Researcher: The target is an MmcQ/YjbR family DNA-binding protein from an Actinomycetota bacterium, possibly just one domain of it. Its sequence is: MVSWSEVEGIIATFRTCVPVAGDRREWCVNKKAIAWDRPLSQRDLKALGDQAPRGEVMAVHLPDVMIRDAWVQTVPGPCFVSPHFANYPAVLVDLEKADLQLVTELLNESYEYLLTR

The starting binder is an antibody Fv: VH: EVQLVQSGAEVKKPGASVKVSCEASGYTFTSYFLNWVRQATGQGPEWMGWMYPYSGDTGYAQKFQGRVTLTGDTSISTAYMELSSLRSEDTAVYYCARDPGFRPDDDYPGEDLWGRGTLVTVSS VL: DIVMTQSPSILSASVGDRVTITCRASQTVYDVLAWYQQKPAEAPKLLIYKASNLESGVPSRFSGSGSGTEFTLTISSLQPDDFGIYYCQQGWDNPENFGQGTKVEIK

Structure prediction before any mutation:
């Protein structure tokens, strides 16, 4: 289980990663969102069925869909995708199932990619 | 009324600098990125860079790196674009345009609000 | 840099025609693609964002489609007010380049 405070702690180590103004947790690097609070919609819940997470969900921007799919295949419990993200290079993370190492690795991969963009 | 109000036309000599202002009203200045785009007569728009008023962060097109500086003053909801070492090729209309930023899964408008533009003429 | 190439450069059509403008990106921009209309002496006006979403206040005769590297703007029934220059812009990567433009002339 990973809290938003732990996510914020990792984000704080990233130079040029800034919060996005607004009502929910979102951060960007070079004008692109790196991670954001992404509650599942009713459409997402319908598509995912019984396996849908019920807790906090974070989206993480990844370099491409192939890298995103590799994460989902390698860590299928905490990492998943909904149909909305099929053609987007982002992974959804169930923060109840995730551990700090996983979240750190995902955020580092995103940051290294976005930092050069 | 939601608008971006730009400073007036400028005439400059080669080698000078110009600073164009862009004042936001009717919306929360810090909630959006601001892009700067120029357009020479008879040409398409040319993207120059962005500034995020919330953080002060910027990004520049490589072509303008080292000559353009984008800044903001949140106390008066105003953004600035400064272009140095001017040449005749810099003669253009300069626009500011707001941008909600990028998030892969969101429906967000593009540059949905533009200033009317500021003509900068560079001649000897 | 991602290069945006529009075709045609000039399009002459009659009122009521269906017209299609294409935009090709040199590499994927996913759906981060906008279409603008520009009239003489005016700033560009947003028509379509995220490849296919119609901006508020824009007539429903305008539509956009495509993803990746190939995009189209369609005007289903051309009106006299639709003359002008149309631009695509990718917002995926720096620099957020525009296409070179398509001038729509109404006969």

Where does it sit?

Modeller: On a surface of strands and loops that includes V20, K31, K32, W36 and Y88. Target residues have no prefix, while H: and L: mark the binder's heavy and light chains, each numbered sequentially. All structures and outcomes here are predictions from models, untested by experiment.

Researcher: The first trial is H:E111M, in CDR-H3. What happens?

Modeller: It outperforms the start in silico and becomes the working design. Neither side chain steadily touches the target. Elsewhere, H:Y54 gains packing against V20 and L:E96 against K31, so any benefit is presumably indirect.

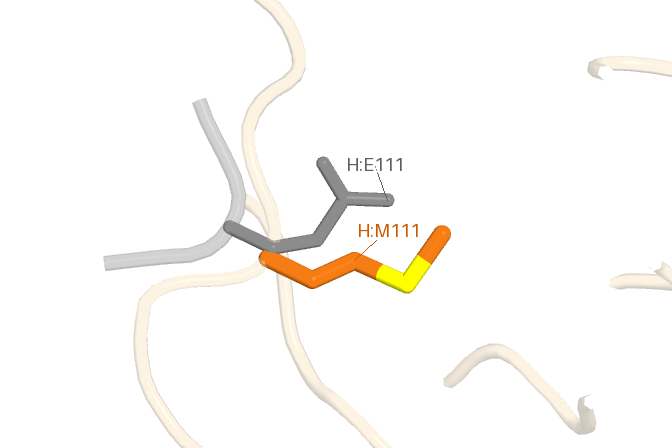
H:E111M, with no target residue near enough to draw; close-ups show old side chains in gray, new ones in orange and target residues in blue. Throughout, dashed lines are the polar contacts of just the one model drawn; the description keeps to bonds found in a majority of the models.

Researcher: What about L:W92F, in CDR-L3?

Modeller: Predicted binding is essentially unchanged, so tryptophan stays. It packs against H61 and P89 and makes a backbone hydrogen bond to K32, whereas phenylalanine only brushes K32 and Y113. Those tryptophan contacts appear to be worth little.

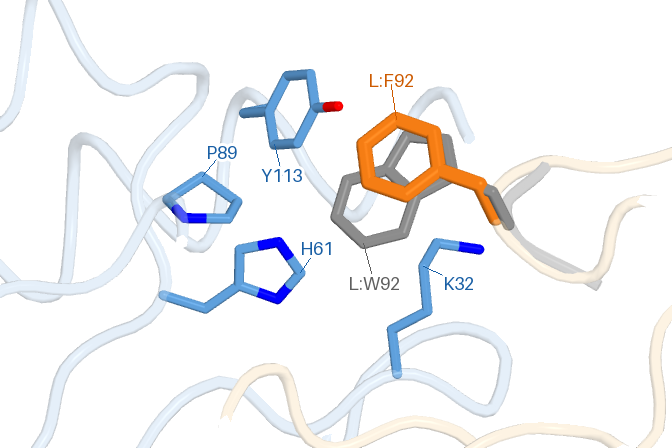
L:W92F beside target K32, H61, P89 and Y113.

Researcher: And H:F33W, in CDR-H1?

Modeller: The modelled interface improves, and the replacement joins the working design. Phenylalanine lies against K31; tryptophan keeps that contact and also reaches V20. The larger ring probably covers more nonpolar surface, though L:E96 loses its packing against K31.

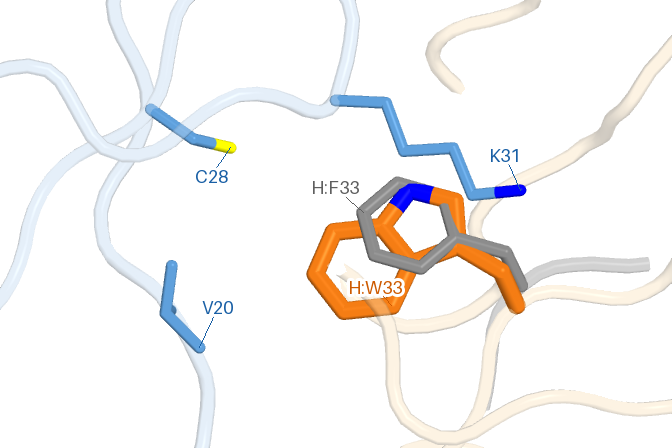
H:F33W with target V20, C28 and K31.

Researcher: How do H:Y108K, in CDR-H3, and L:W92E fare together?

Modeller: The pair is predicted to strengthen binding, and both are carried forward. L:E92 gives up packing against H61 and P89, keeps the backbone bond to K32, and adds a hydrogen bond to Y113 and a salt bridge with R117. H:K108 grazes E26, where tyrosine had no steady contact. An acid suits those polar partners, but this trial cannot divide the credit.

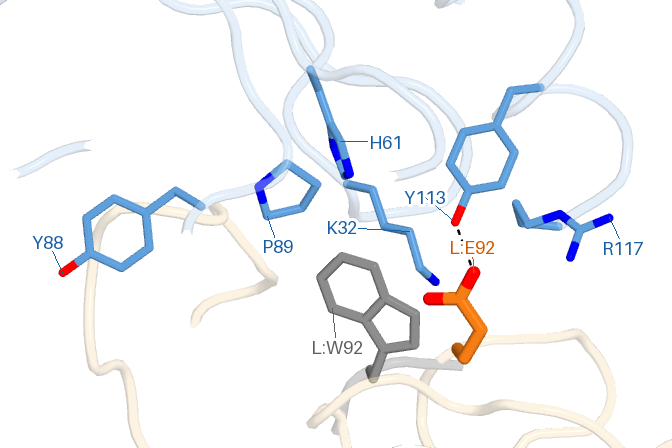
L:W92E among target K32, H61, Y88, P89, Y113 and R117.

Researcher: What does L:E92F do from there?

Modeller: Predicted binding is weaker, so glutamate remains. The backbone bond to K32 survives, but phenylalanine cannot bond to Y113 or pair with R117. Since phenylalanine and tryptophan perform alike earlier, this suggests glutamate itself contributes more than either ring.

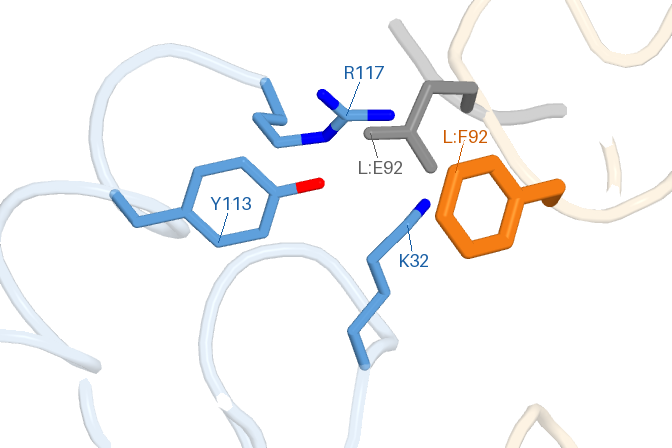
L:E92F with target K32, Y113 and R117.

Researcher: Next door in CDR-L3, what about L:G91F?

Modeller: The modelled interface neither improves nor deteriorates appreciably, and glycine stays. Both residues hydrogen-bond to K32 through the backbone, and the added ring finds no target contact of its own.

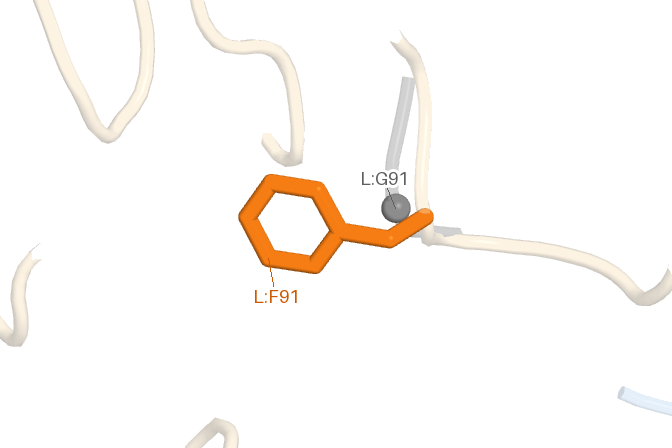
L:G91F, with no target residue close enough to draw.

Researcher: Back in CDR-H3, how does H:D105N do?

Modeller: It is predicted to diminish binding sharply and is set aside. Aspartate forms a salt bridge with R38, hydrogen-bonds to W36 and packs against W36, F85 and Y88. Asparagine trades all that for a hydrogen bond to H84. The two are nearly the same size, so the missing charge is the likely cause.

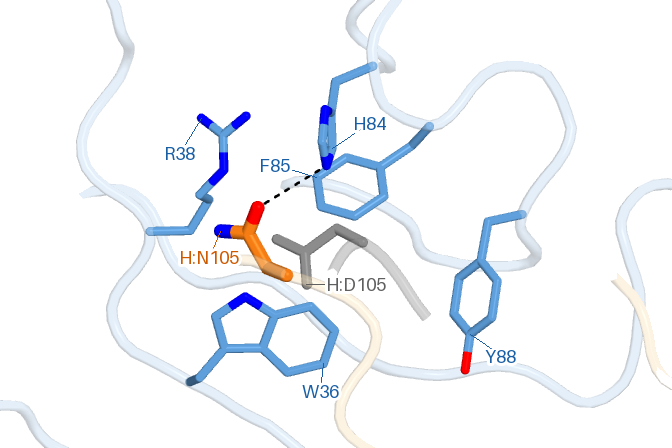
H:D105N near target W36, R38, H84, F85 and Y88.

Researcher: Suppose H:F102S, in CDR-H3, comes with L:D93E, in CDR-L3?

Modeller: That variant badly underperforms the working design in silico, and neither replacement is kept. H:F102 packs against K32 and H61, with its backbone hydrogen-bonded to the backbones of K31 and A33. Serine makes only glancing contacts. L:E93 gains a salt bridge with R117, which aspartate merely skims. Losing the ring may unseat the heavy-chain loop, though the two effects are not separated.

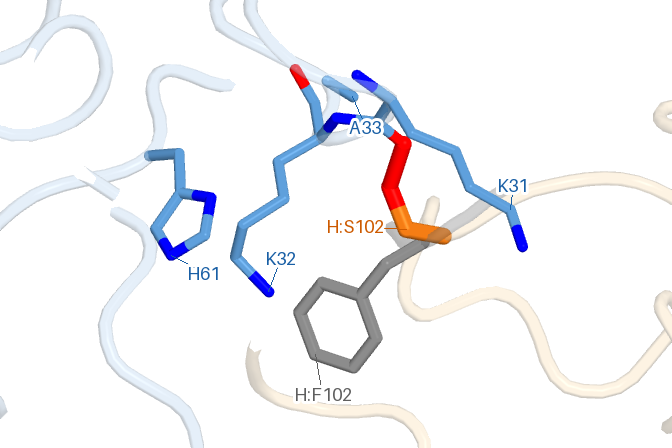
H:F102S with target K31, K32, A33 and H61.

Researcher: What about H:P104Y, in the same heavy-chain loop?

Modeller: The modelled interface deteriorates greatly, so proline stays. It sits against W36, H61 and P89. Tyrosine hydrogen-bonds to H61 and packs against H61, Y88 and P89, but leaves W36, while H:D105 loses its hydrogen bond to W36. Proline's compact, rigid ring probably positions its neighbours in a way tyrosine cannot.

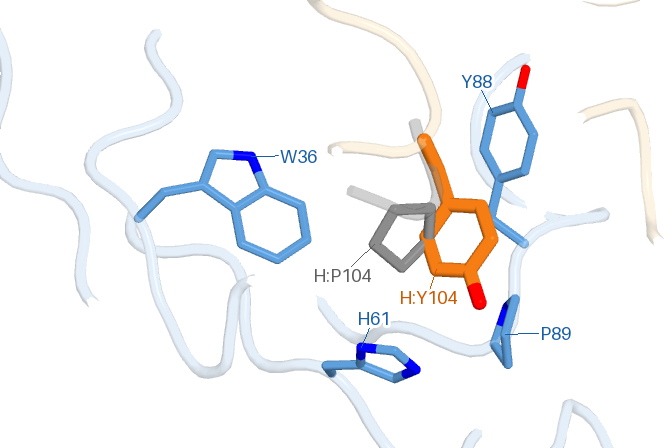
H:P104Y among target W36, H61, Y88 and P89.

Researcher: And H:R103G, just before it?

Modeller: Predicted binding is far weaker, and arginine is retained. It forms a salt bridge with E26 and lies along A33 and W36. Glycine removes that side chain and may loosen the loop, but this variant has no reliable modelled placement, so its contacts are uncertain.

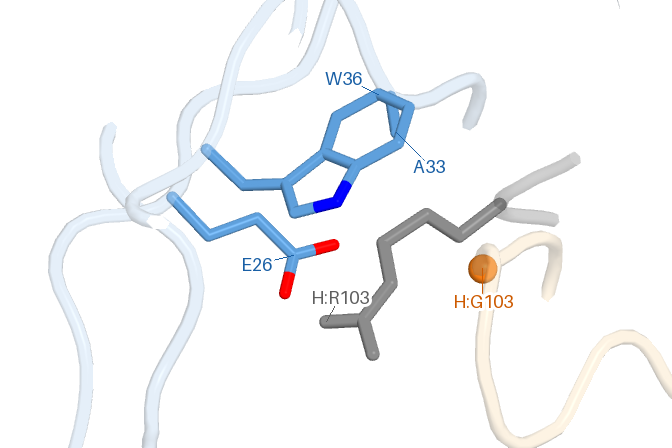
H:R103G with target E26, A33 and W36.

Researcher: How does H:G101P, also in CDR-H3, compare?

Modeller: It underperforms in silico and is dropped. Glycine only brushes K31, while proline packs against C28. However, H:W33 loses V20, and H:R103 comes close to the similarly charged R24. Restricting the backbone here may shift the surrounding residues unfavorably.

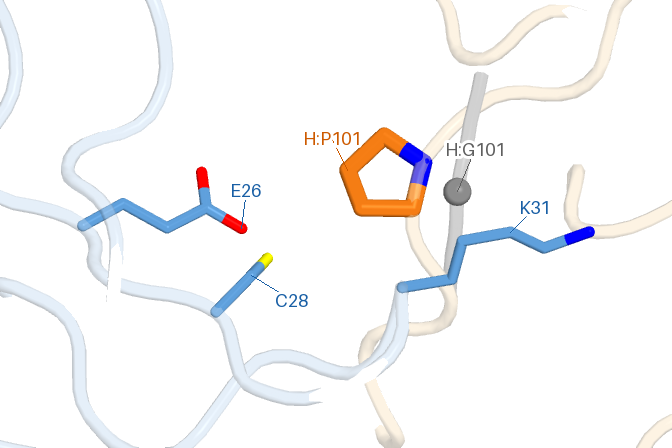
H:G101P near target E26, C28 and K31.

Researcher: What happens with H:D105Y?

Modeller: This replacement is predicted to weaken binding greatly, so aspartate stays again. Tyrosine hydrogen-bonds to the backbone of D37 but loses the R38 salt bridge and the contacts with W36, F85 and Y88. With asparagine also faring poorly, the inference is that this spot favors a negative charge.

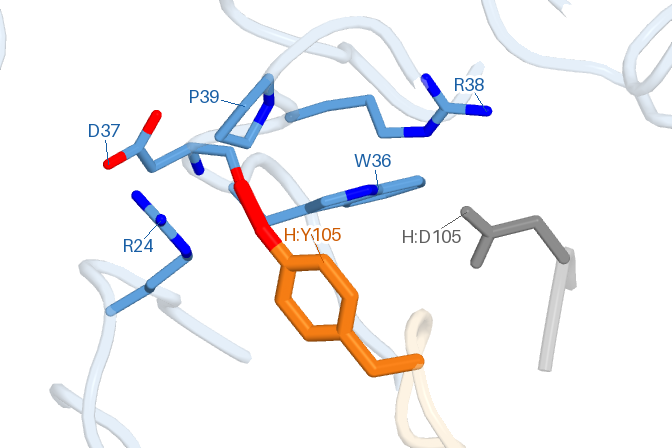
H:D105Y, with the old binder laid onto the new pose, near target R24, W36, D37, R38 and P39.

Researcher: What about L:Y30A, in CDR-L1, together with L:G91P?

Modeller: The modelled interface deteriorates severely, and both are discarded. L:Y30 only skims P63, D64 and Y113, and alanine has no steady contact. L:P91 loses glycine's backbone bond to K32. Further off, H:W33 leaves V20 and C28, and H:N35 loses its hydrogen bond to K31. Proline may distort CDR-L3, but alanine's share is unknown.

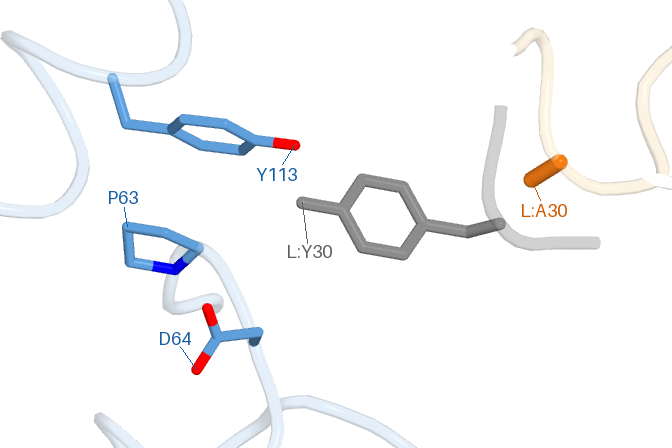
L:Y30A with target P63, D64 and Y113.

Researcher: And L:G91L on its own?

Modeller: Predicted binding is weaker, leaving glycine in place. The backbone bond to K32 persists, and L:D93 gains packing against R117. The contacts do not explain the decline, and bulk alone cannot, since phenylalanine is tolerated.

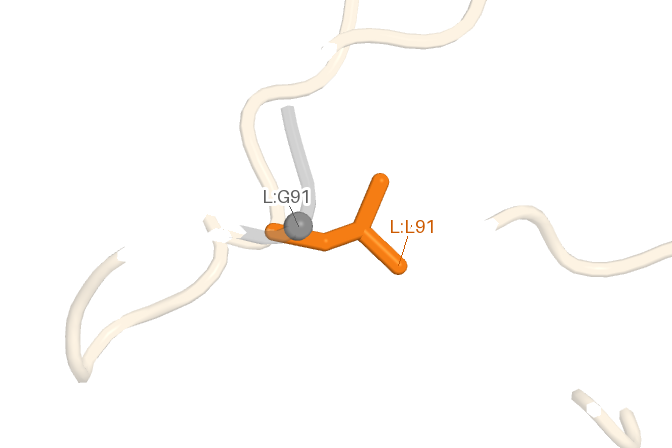
L:G91L, with no target residue within drawing range.

Researcher: How do H:T30D, in CDR-H1, and H:D99Q, in CDR-H3, do together?

Modeller: They are predicted to diminish binding substantially, and neither is adopted. Either residue at H:30 hardly reaches A21. At H:99, a salt bridge with K31 becomes a hydrogen bond from neutral glutamine, while H:W33 loses V20 and H:F102 loses H61. The lost charge pairing is the likelier cause, though it is not tested alone.

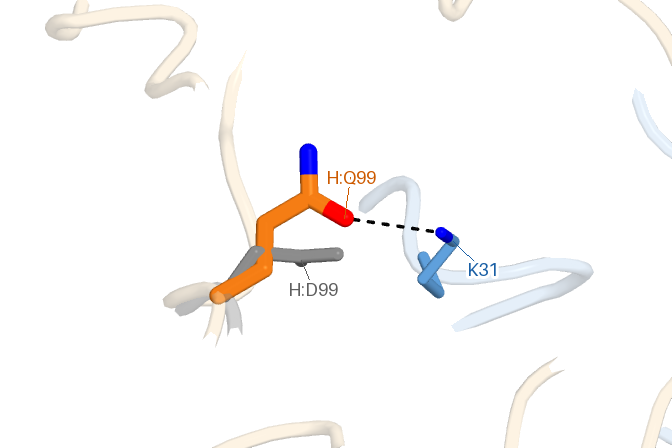
H:D99Q beside target K31.

Researcher: What about H:Y54H, in CDR-H2, with L:Y30L?

Modeller: In silico the pair performs about as well as the working design, which stays as it is. H:Y54 packs against P19, V20 and A21, and histidine keeps only A21. L:L30 grazes P63 and Y113, much as tyrosine does. Both positions seem to allow some variation, unless their effects cancel.

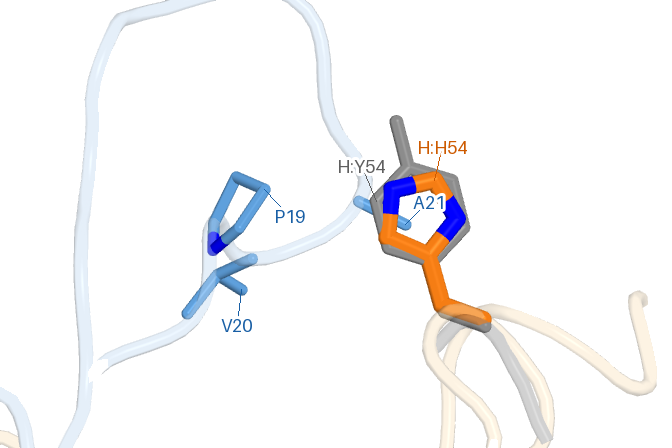
H:Y54H with target P19, V20 and A21.

Researcher: And H:Y54L combined with H:F102Q?

Modeller: The combination is predicted to weaken binding and is not kept. H:L54 only brushes P19 and A21. H:Q102 has no steady contact, losing both backbone bonds and the packing against K32 and H61. Reduced packing at H:54 is tolerated in the histidine variant, so suspicion falls on H:F102Q, without proof.

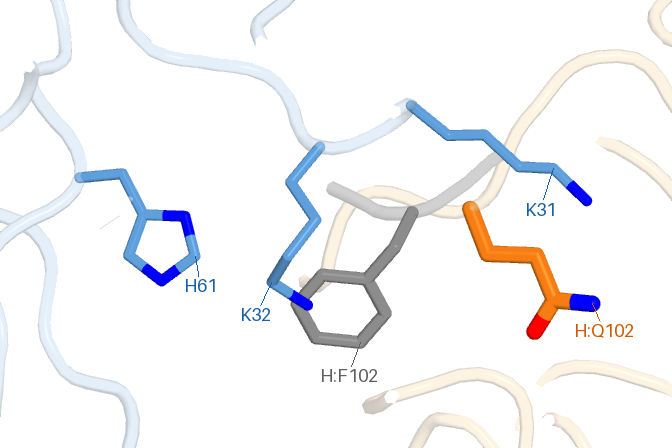
H:F102Q near target K31, K32 and H61.

Researcher: Which design comes out best overall?

Modeller: The one carrying H:E111M, H:F33W, H:Y108K and L:W92E. It far outperforms the start in silico, and its interface is modelled with confidence. Its sequence is: VH: EVQLVQSGAEVKKPGASVKVSCEASGYTFTSYWLNWVRQATGQGPEWMGWMYPYSGDTGYAQKFQGRVTLTGDTSISTAYMELSSLRSEDTAVYYCARDPGFRPDDDKPGMDLWGRGTLVTVSS VL: DIVMTQSPSILSASVGDRVTITCRASQTVYDVLAWYQQKPAEAPKLLIYKASNLESGVPSRFSGSGSGTEFTLTISSLQPDDFGIYYCQQGEDNPENFGQGTKVEIK

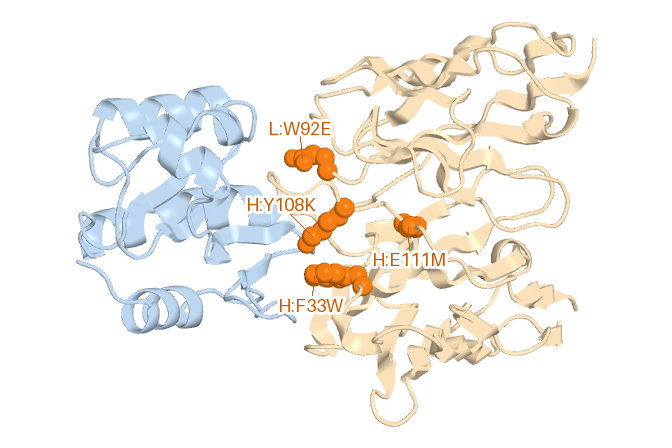
The whole final complex, with the target pale blue, the binder pale orange and side chains that differ from the start as orange spheres.

Researcher: So what does this target want from a binder?

Modeller: The predictions favor a CDR-H3 that combines matched charges with close packing. That means aspartate at H:105 for R38, arginine at H:103 for E26, and compact proline at H:104 against W36. Phenylalanine at H:102 also looks important, lying against K32 and H61 while its backbone pairs with the target's, although that evidence comes from paired replacements.

Around K31, they favor tryptophan at H:33, which also reaches V20 and C28, and probably an acid at H:99. H:N35, H:W50 and L:E96 complete that lysine's surroundings but are never varied. On the light chain, glutamate at L:92 suits Y113 and R117 better than an aromatic ring. H:M111 is favored for no clear contact reason, and H:K108's own contribution is unresolved.

The predictions argue against removing those paired charges, putting tyrosine at H:104, swapping H:F102 for a polar residue, or replacing the glycines at H:101 and L:91 with proline. Leucine at L:91 is also disfavored. A new contact is little comfort when the replacement disturbs established ones around it.